The starting design is a helical minibinder of 91 residues, modelled against the nucleoid-associated protein KY440_08315 from Actinomycetota.

Target: MQQLMKQAQKMQQQLAQAQEQLAATEVSGTAGGGLVTATVTGSGEVLAVKIDPKAVDPDDVESLEDLVVAAIRDAASNAQELQQTTMGPLAGGLGGLGLPGM

Starting design: SPEAEAEVRRSPLYMLLKMSQTLLDEIARRLRETKDPGEIRELREDLAKVEGMLKSVRRIARVPKRLKPAYYIVEREAEELLRRVDEVAAQ

The two are predicted to dock like this:
Amino acid sequence: MQQLMKQAQKMQQQLAQAQEQLAATEVSGTAGGGLVTATVTGSGEVLAVKIDPKAVDPDDVESLEDLVVAAIRDAASNAQELQQTTMGPLAGGLGGLGLPGM
Amino acid sequence: SPEAEAEVRRSPLYMLLKMSQTLLDEIARRLRETKDPGEIRELREDLAKVEGMLKSVRRIARVPKRLKPAYYIVEREAEELLRRVDEVAAQ
Repeated sequence: MQQLMKQAQKMQQQLAQAQEQLAATEVSGTAGGGLVTATVTGSGEVLAVKIDPKAVDPDDVESLEDLVVAAIRDAASNAQELQQTTMGPLAGGLGGLGLPGM
Repeated sequence: SPEAEAEVRRSPLYMLLKMSQTLLDEIARRLRETKDPGEIRELREDLAKVEGMLKSVRRIARVPKRLKPAYYIVEREAEELLRRVDEVAAQ
């Protein structure tokens, strides 16, 4: 039991390290051909939004709001892809015998 | 797809869930066989480690859809066994 407990704790540490890497990695997304760029972490925390002054029209703020939302959604989608690439090997493998619900 | 299922079973998360289930089964077996208060305390400590690992995984990593049923079944087993160890310790 002691040896199996140590192995389980090691696997848990590998998962924690992968999540730490995701939180430390920056991922970007864009909208409007690059007029708005959003930066998020691999874990999905929004860090920054950069707006090209050419995207700013005081008489049409709604279009800018739409571009910002689109850029953040694009960054979030890219972060989800990175999560799948980073966590996929940690969560992938043989299914079947030995676990309930599989 | 069979290939995606195969990859899930080789993963550290799948391996962690399977090891956790094996540990819980062994703790449950020993709890039924022991009357020693010292062993009961050791089993409770080991159980707390297993439960802590399972909760840490959920907090740190999003559990993939393919593994969610197994994860919640194993986590529920850990919680039920913790209640049982506390009941045995109170006798």

The binder's helices 2 and 3 lie along the target's N-terminal helix, from target M1 to Q19, while binder Y14, L17, L67 and A70 touch the target's C-terminal tail. All structures and outcomes here are computed predictions, not measurements. Each mutant is made from the best design so far, the incumbent, and compared with it.

## Mutant 1: a new charge

Binder A6, in helix 1, has no steady target contact. What does A6→E do?

Result: The mutation is predicted to be harmless, and the incumbent stays. The glutamate finds no partner either, although binder P12 now touches target A91 and binder M15 touches target M11.

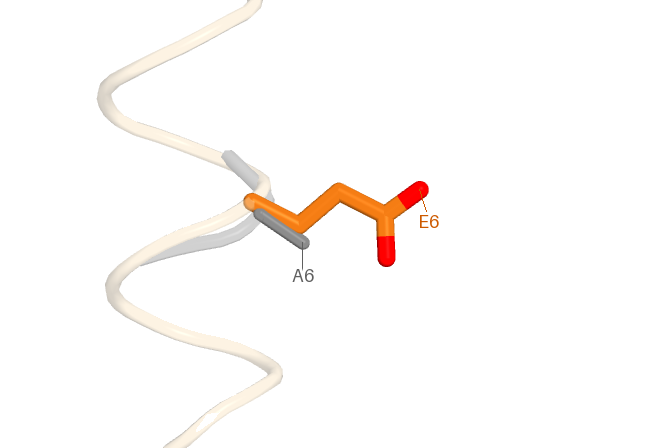
A6→E, with the old side chain gray and the new one orange; target residues, blue in these close-ups, are too distant to appear. These views use one predicted model apiece and draw its polar contacts as dashes; the description keeps to bonds found in a majority of the models.

## Mutant 2: along helix 2

Binder M19 rests against target L4, Q7, A8 and M11, and binder T22 against L4. How does M19→N + T22→F fare?

Result: The pair is predicted to be harmful and is dropped. No reliable binding pose emerges. Asparagine may be too short and polar for this patch, or phenylalanine too bulky.

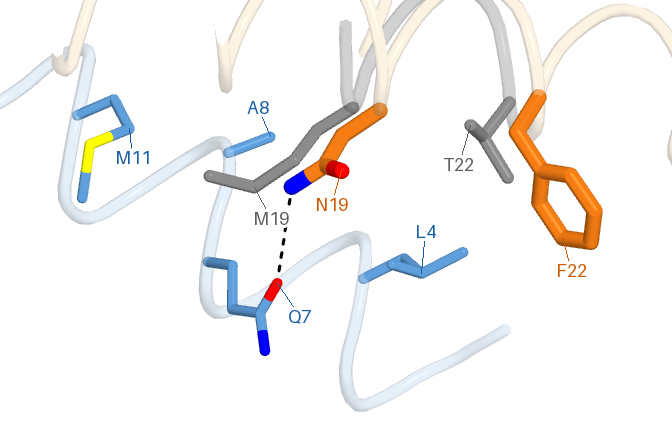
M19→N + T22→F beside target L4, Q7, A8 and M11.

## Mutant 3: helix and loop

Neither binder S20, in helix 2, nor K68, in the loop after helix 3, steadily touches the target. Does S20→T + K68→H matter?

Result: Predicted to be helpful, this mutant becomes the incumbent. Neither new residue makes steady contact, but the pose shifts. Binder L16 gains target L15 and binder P12 gains target A91, while some tail contacts disappear. Neither mutation can be credited alone.

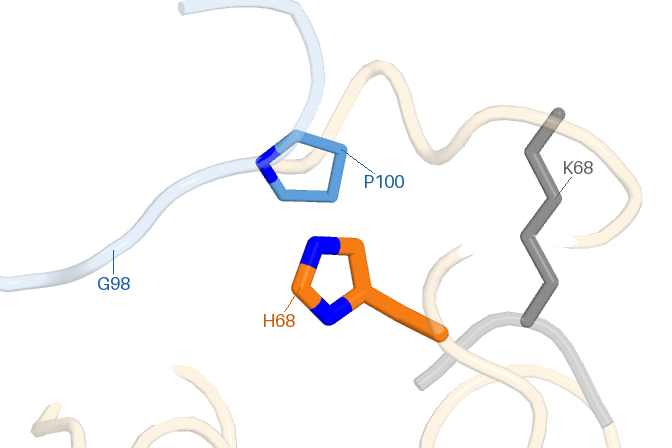
K68→H with target G98 and P100.

## Mutant 4: two branched residues

Binder E26 touches target M1, and binder M53, in helix 3, spans target A8, Q9 and Q12. What follows from E26→V + M53→T?

Result: The combination is predicted to be very harmful and is discarded. V26 still touches target M1, but T53 keeps only Q12. Lost packing may contribute, as may placing two β-branched residues in helices, which they tend to destabilize.

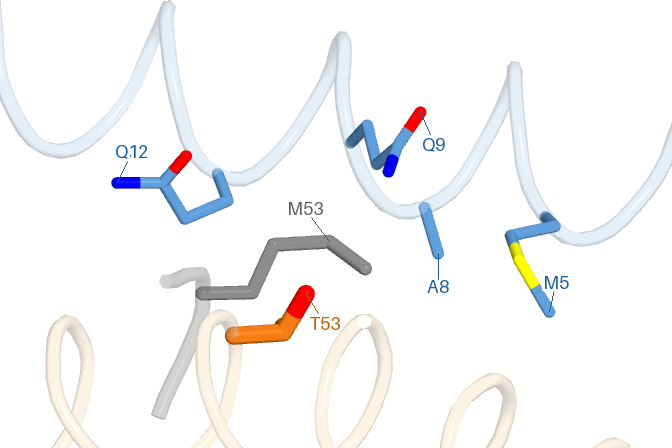
M53→T with target M5, A8, Q9 and Q12.

## Mutant 5: two leucines

In helix 2, binder L16 contacts target A8, Q12 and L15, and binder L23 contacts target M1, L4 and M5. What about L16→I + L23→Y?

Result: This mutant is predicted to be very harmful, so the incumbent stands. The model cannot place it with confidence. Shape may matter here, since isoleucine branches closer to the backbone and tyrosine needs more room.

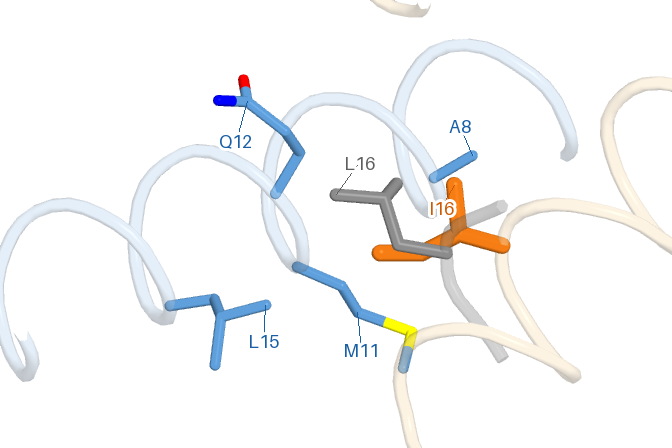
L16→I with target A8, M11, Q12 and L15.

## Mutant 6: both ends of helix 2

Binder P12 sits against target L15, L90 and A91, and binder E26 against target M1. What does P12→D + E26→T bring?

Result: It is predicted to be very harmful and is rejected, with no dependable pose. A charge among hydrophobic neighbours is a plausible cause, though the threonine may share responsibility.

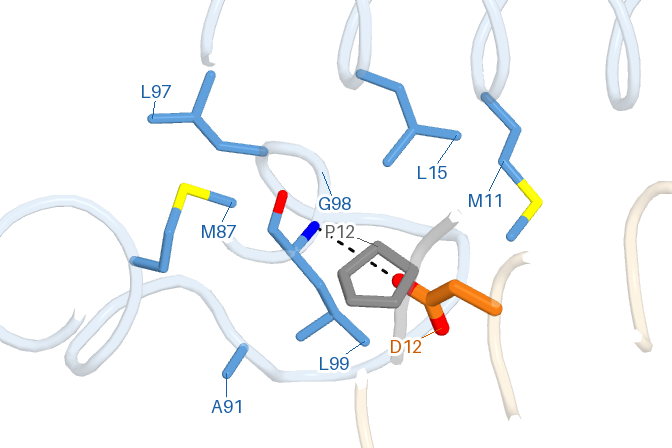
P12→D with target residues including L15, M87 and A91.

## Mutant 7: leucine and glutamine

Binder M53 covers target A8, Q9 and Q12, while binder H68 has no steady partner. How does M53→L + H68→Q compare?

Result: The pair is predicted to be harmless but is not adopted. Leucine keeps the same target partners, suggesting that it can stand in for methionine, and Q68 makes no steady contact.

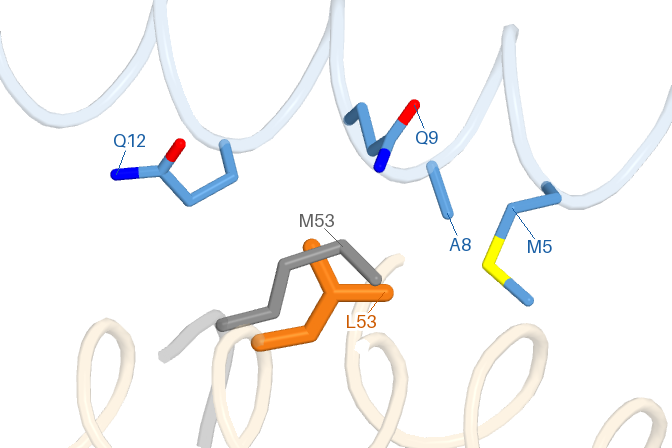
M53→L with target M5, A8, Q9 and Q12.

## Mutant 8: the N-terminus

Binder P2, at the start of helix 1, makes no steady contact. What is the effect of P2→A?

Result: The mutation is predicted to be helpful and is carried forward. The alanine stays off the target, but the pose moves. Binder D46 forms a hydrogen bond to target Q2, and binder V63 meets target Q19 and S43. Why so remote a mutation does this is unclear.

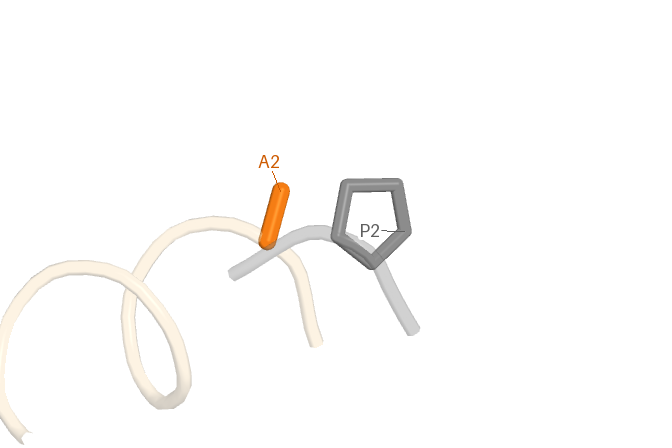
P2→A, with no target residue close enough to draw.

## Mutant 9: two rings

Binder R10 lacks a steady partner, and binder V63, in helix 3, touches target Q19 and S43. What happens with R10→W + V63→H?

Result: This is predicted to be harmful, and the incumbent remains. Neither ring engages the target, and binder R66 and L67 lose target G44. Histidine may fit poorly where the compact valine sat.

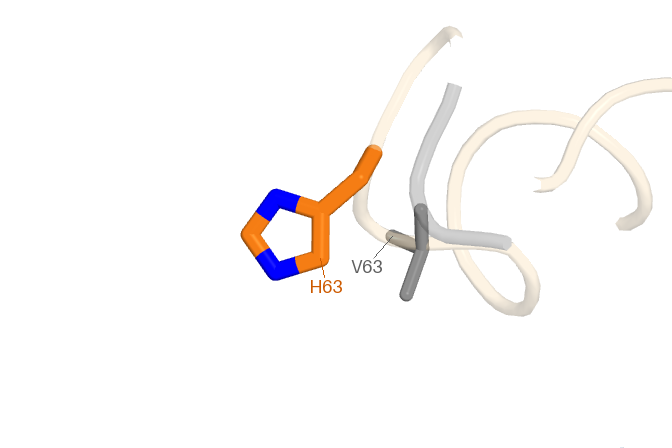
V63→H, with no target residue near enough to show.

## Mutant 10: methionine to glutamine

Binder M19 lies against target L4, Q7 and A8. How does M19→Q, of similar length, perform?

Result: The mutation is predicted to be very harmful and is discarded. As with asparagine earlier, no trustworthy pose is found. Because this mutation stands alone, it suggests that the site needs a nonpolar side chain.

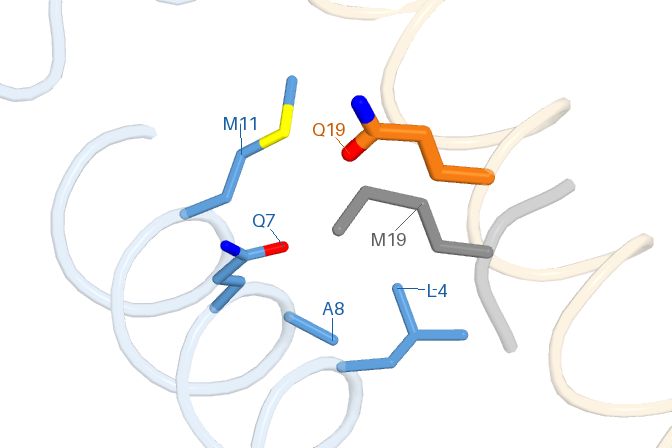
M19→Q with target L4, Q7, A8 and M11.

## Mutant 11: helices 1 and 2

Binder E7 now hydrogen-bonds to target Q84, and binder P12 nestles against target L15, M87, G88 and A91. What does E7→Q + P12→M do?

Result: Predicted to be very harmful, the pair is dropped. Q7 loses the hydrogen bond, and M12 meets target L15, L90 and L94 in a shifted pose. Binder L16, D46 and V63 also lose contacts, suggesting that the disturbance spreads.

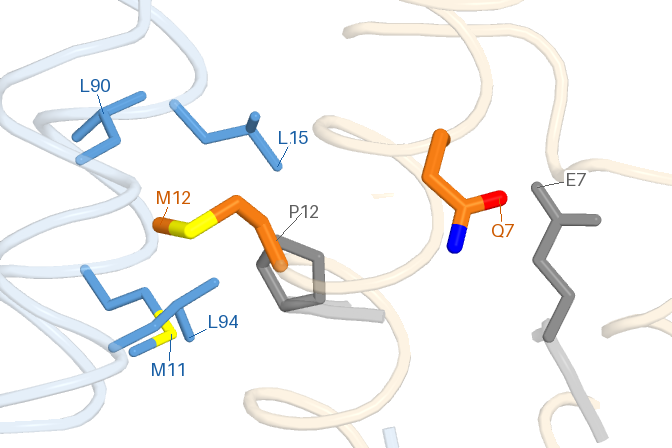
E7→Q + P12→M with target M11, L15, L90 and L94.

## Mutant 12: proline to valine

Binder P12 has those same neighbours in the incumbent. What of P12→V alone?

Result: It too is predicted to be very harmful and is rejected. Valine touches target M11, L15, L90 and A91, but the pose shifts and binder L16, D46 and V63 lose the same contacts. Hydrophobicity seems insufficient here. Proline's rigid ring may set the start of helix 2.

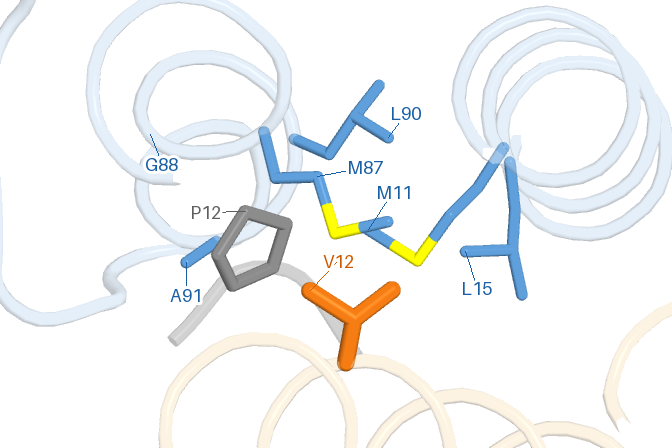
P12→V with target M11, L15, M87, G88, L90 and A91.

## Mutant 13: late in helix 3

Binder P64 only grazes target Q83. What comes of P64→Q?

Result: This mutation is predicted to be helpful and joins the incumbent. Q64 hydrogen-bonds to target Q19 and lies against Q83, while binder R66 and L67 gain target S43. Longer reach, or a backbone freed from proline, may explain the gain.

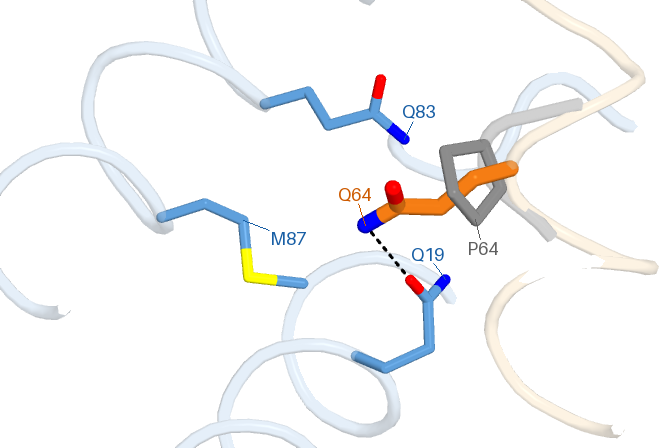
P64→Q with target Q19, Q83 and M87.

## Mutant 14: two aromatics

Binder R9 has no steady contact. Binder L67 sits among target S43, G44, A76, A79 and Q80, with a backbone hydrogen bond to Q80. How does R9→Y + L67→F fare?

Result: The mutant is predicted to be harmful and is set aside. Y9 finds no partner. F67 gains target Q83 but loses A76 and the hydrogen bond, so the ring may be too large to seat fully.

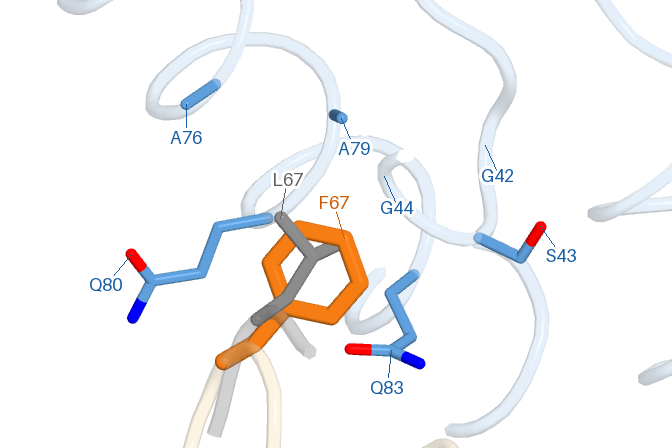
L67→F with target residues including S43, G44, A76, A79, Q80 and Q83.

## Mutant 15: along helix 3

Binder I60 contacts target L15, A16 and Q19, and binder L67 occupies the pocket just described. What does I60→A + L67→M do?

Result: The pair is predicted to be harmful, leaving the incumbent in place. M67 keeps most of leucine's contacts, but A60 merely brushes target Q19, which binder V63 and Q64 also lose. The lost bulk at 60 is the likelier cause, though it is not tested alone.

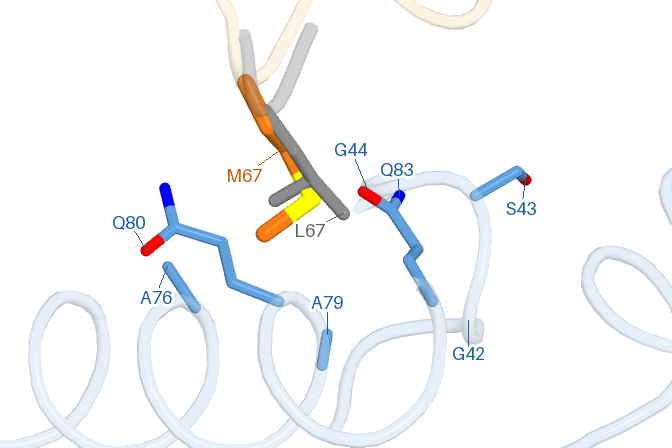
L67→M with target residues including S43, G44, A76, A79 and Q80.

## Mutant 16: adding leucines

Binder M53 spans target A8, Q9 and Q12. Binder Q64 hydrogen-bonds to target Q19 and touches Q83. What about M53→L + Q64→L?

Result: Together they are predicted to be helpful, and both are kept. L53 retains methionine's partners. L64 gives up target Q19 but contacts Q83 and M87, with a backbone hydrogen bond to Q83. Binder E7 gains target Q84 and P89. The new packing at 64 is a plausible reason, but neither mutation is isolated.

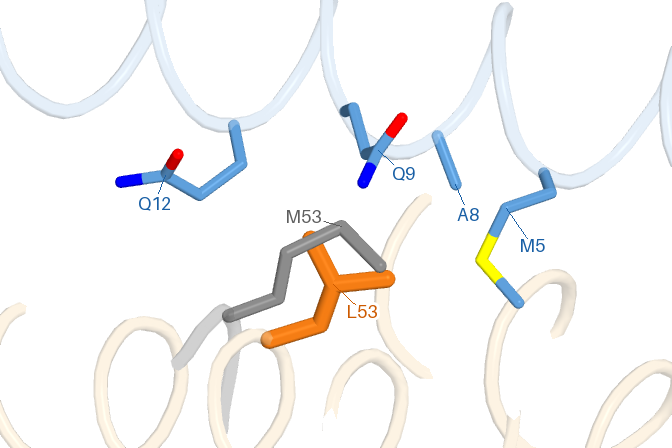
M53→L with target M5, A8, Q9 and Q12.

## Mutant 17: helix 4

Binder Y71 lightly touches target Q83, Q84 and M87. What does Y71→I change?

Result: The mutation is predicted to be harmful and is not kept. Isoleucine only skims target Q83, while binder E7 loses target Q84 and P89, and binder R10 loses P89. The tyrosine may support these neighbouring contacts.

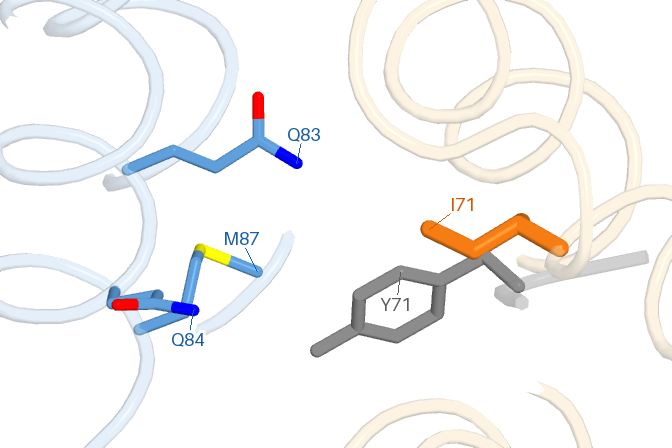
Y71→I with target Q83, Q84 and M87.

## Mutant 18: smaller side chains

Binder R10 rests on target P89, and binder L53 on target A8, Q9 and Q12. How does R10→A + L53→V compare?

Result: The pair is predicted to be harmless, and the incumbent stays. A10 still touches target P89. V53 loses target A8, perhaps offset by new hydrogen bonds from binder R66 and Y71 to the target's backbone.

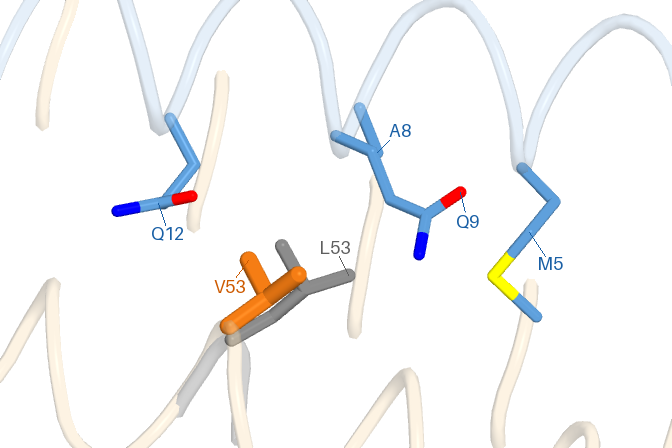
L53→V with target M5, A8, Q9 and Q12.

## What the target wants

The best design is mutant 16, carrying P2→A + S20→T + M53→L + P64→L + K68→H relative to the start. It is predicted to bind far better, with a confidently modelled interface.

Final design: SAEAEAEVRRSPLYMLLKMTQTLLDEIARRLRETKDPGEIRELREDLAKVEGLLKSVRRIARVLKRLHPAYYIVEREAEELLRRVDEVAAQ

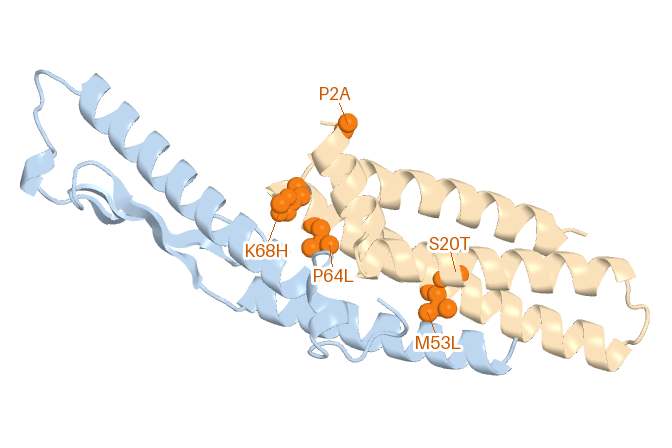
The final complex, with the target pale blue, the binder pale orange and side chains that differ from the start as orange spheres.

The predictions favor a nonpolar stripe along the target's N-terminal helix, built from binder L16, M19, L23 and I60 and flanked by hydrogen bonds from binder D46 to target Q2 and binder S56 to target Q12. Position 53 appears to accept methionine, leucine or valine. The clearest preferences, from single mutations, are for proline at 12, methionine at 19 and tyrosine at 71.

At the second patch, around target S43 and A76 to M87, they favor leucines at binder 64 and 67. Binder E7 and H68 add hydrogen bonds to target Q84 in the final model, although H68 made no steady contact when introduced.

They argue against polar residues at 19, replacing P12 and keeping proline at 64. Less firmly, because the evidence comes from paired mutations, they disfavor shrinking I60, β-branched residues at 16 or 26, threonine at 53, and rings at 22, 23, 63 or 67.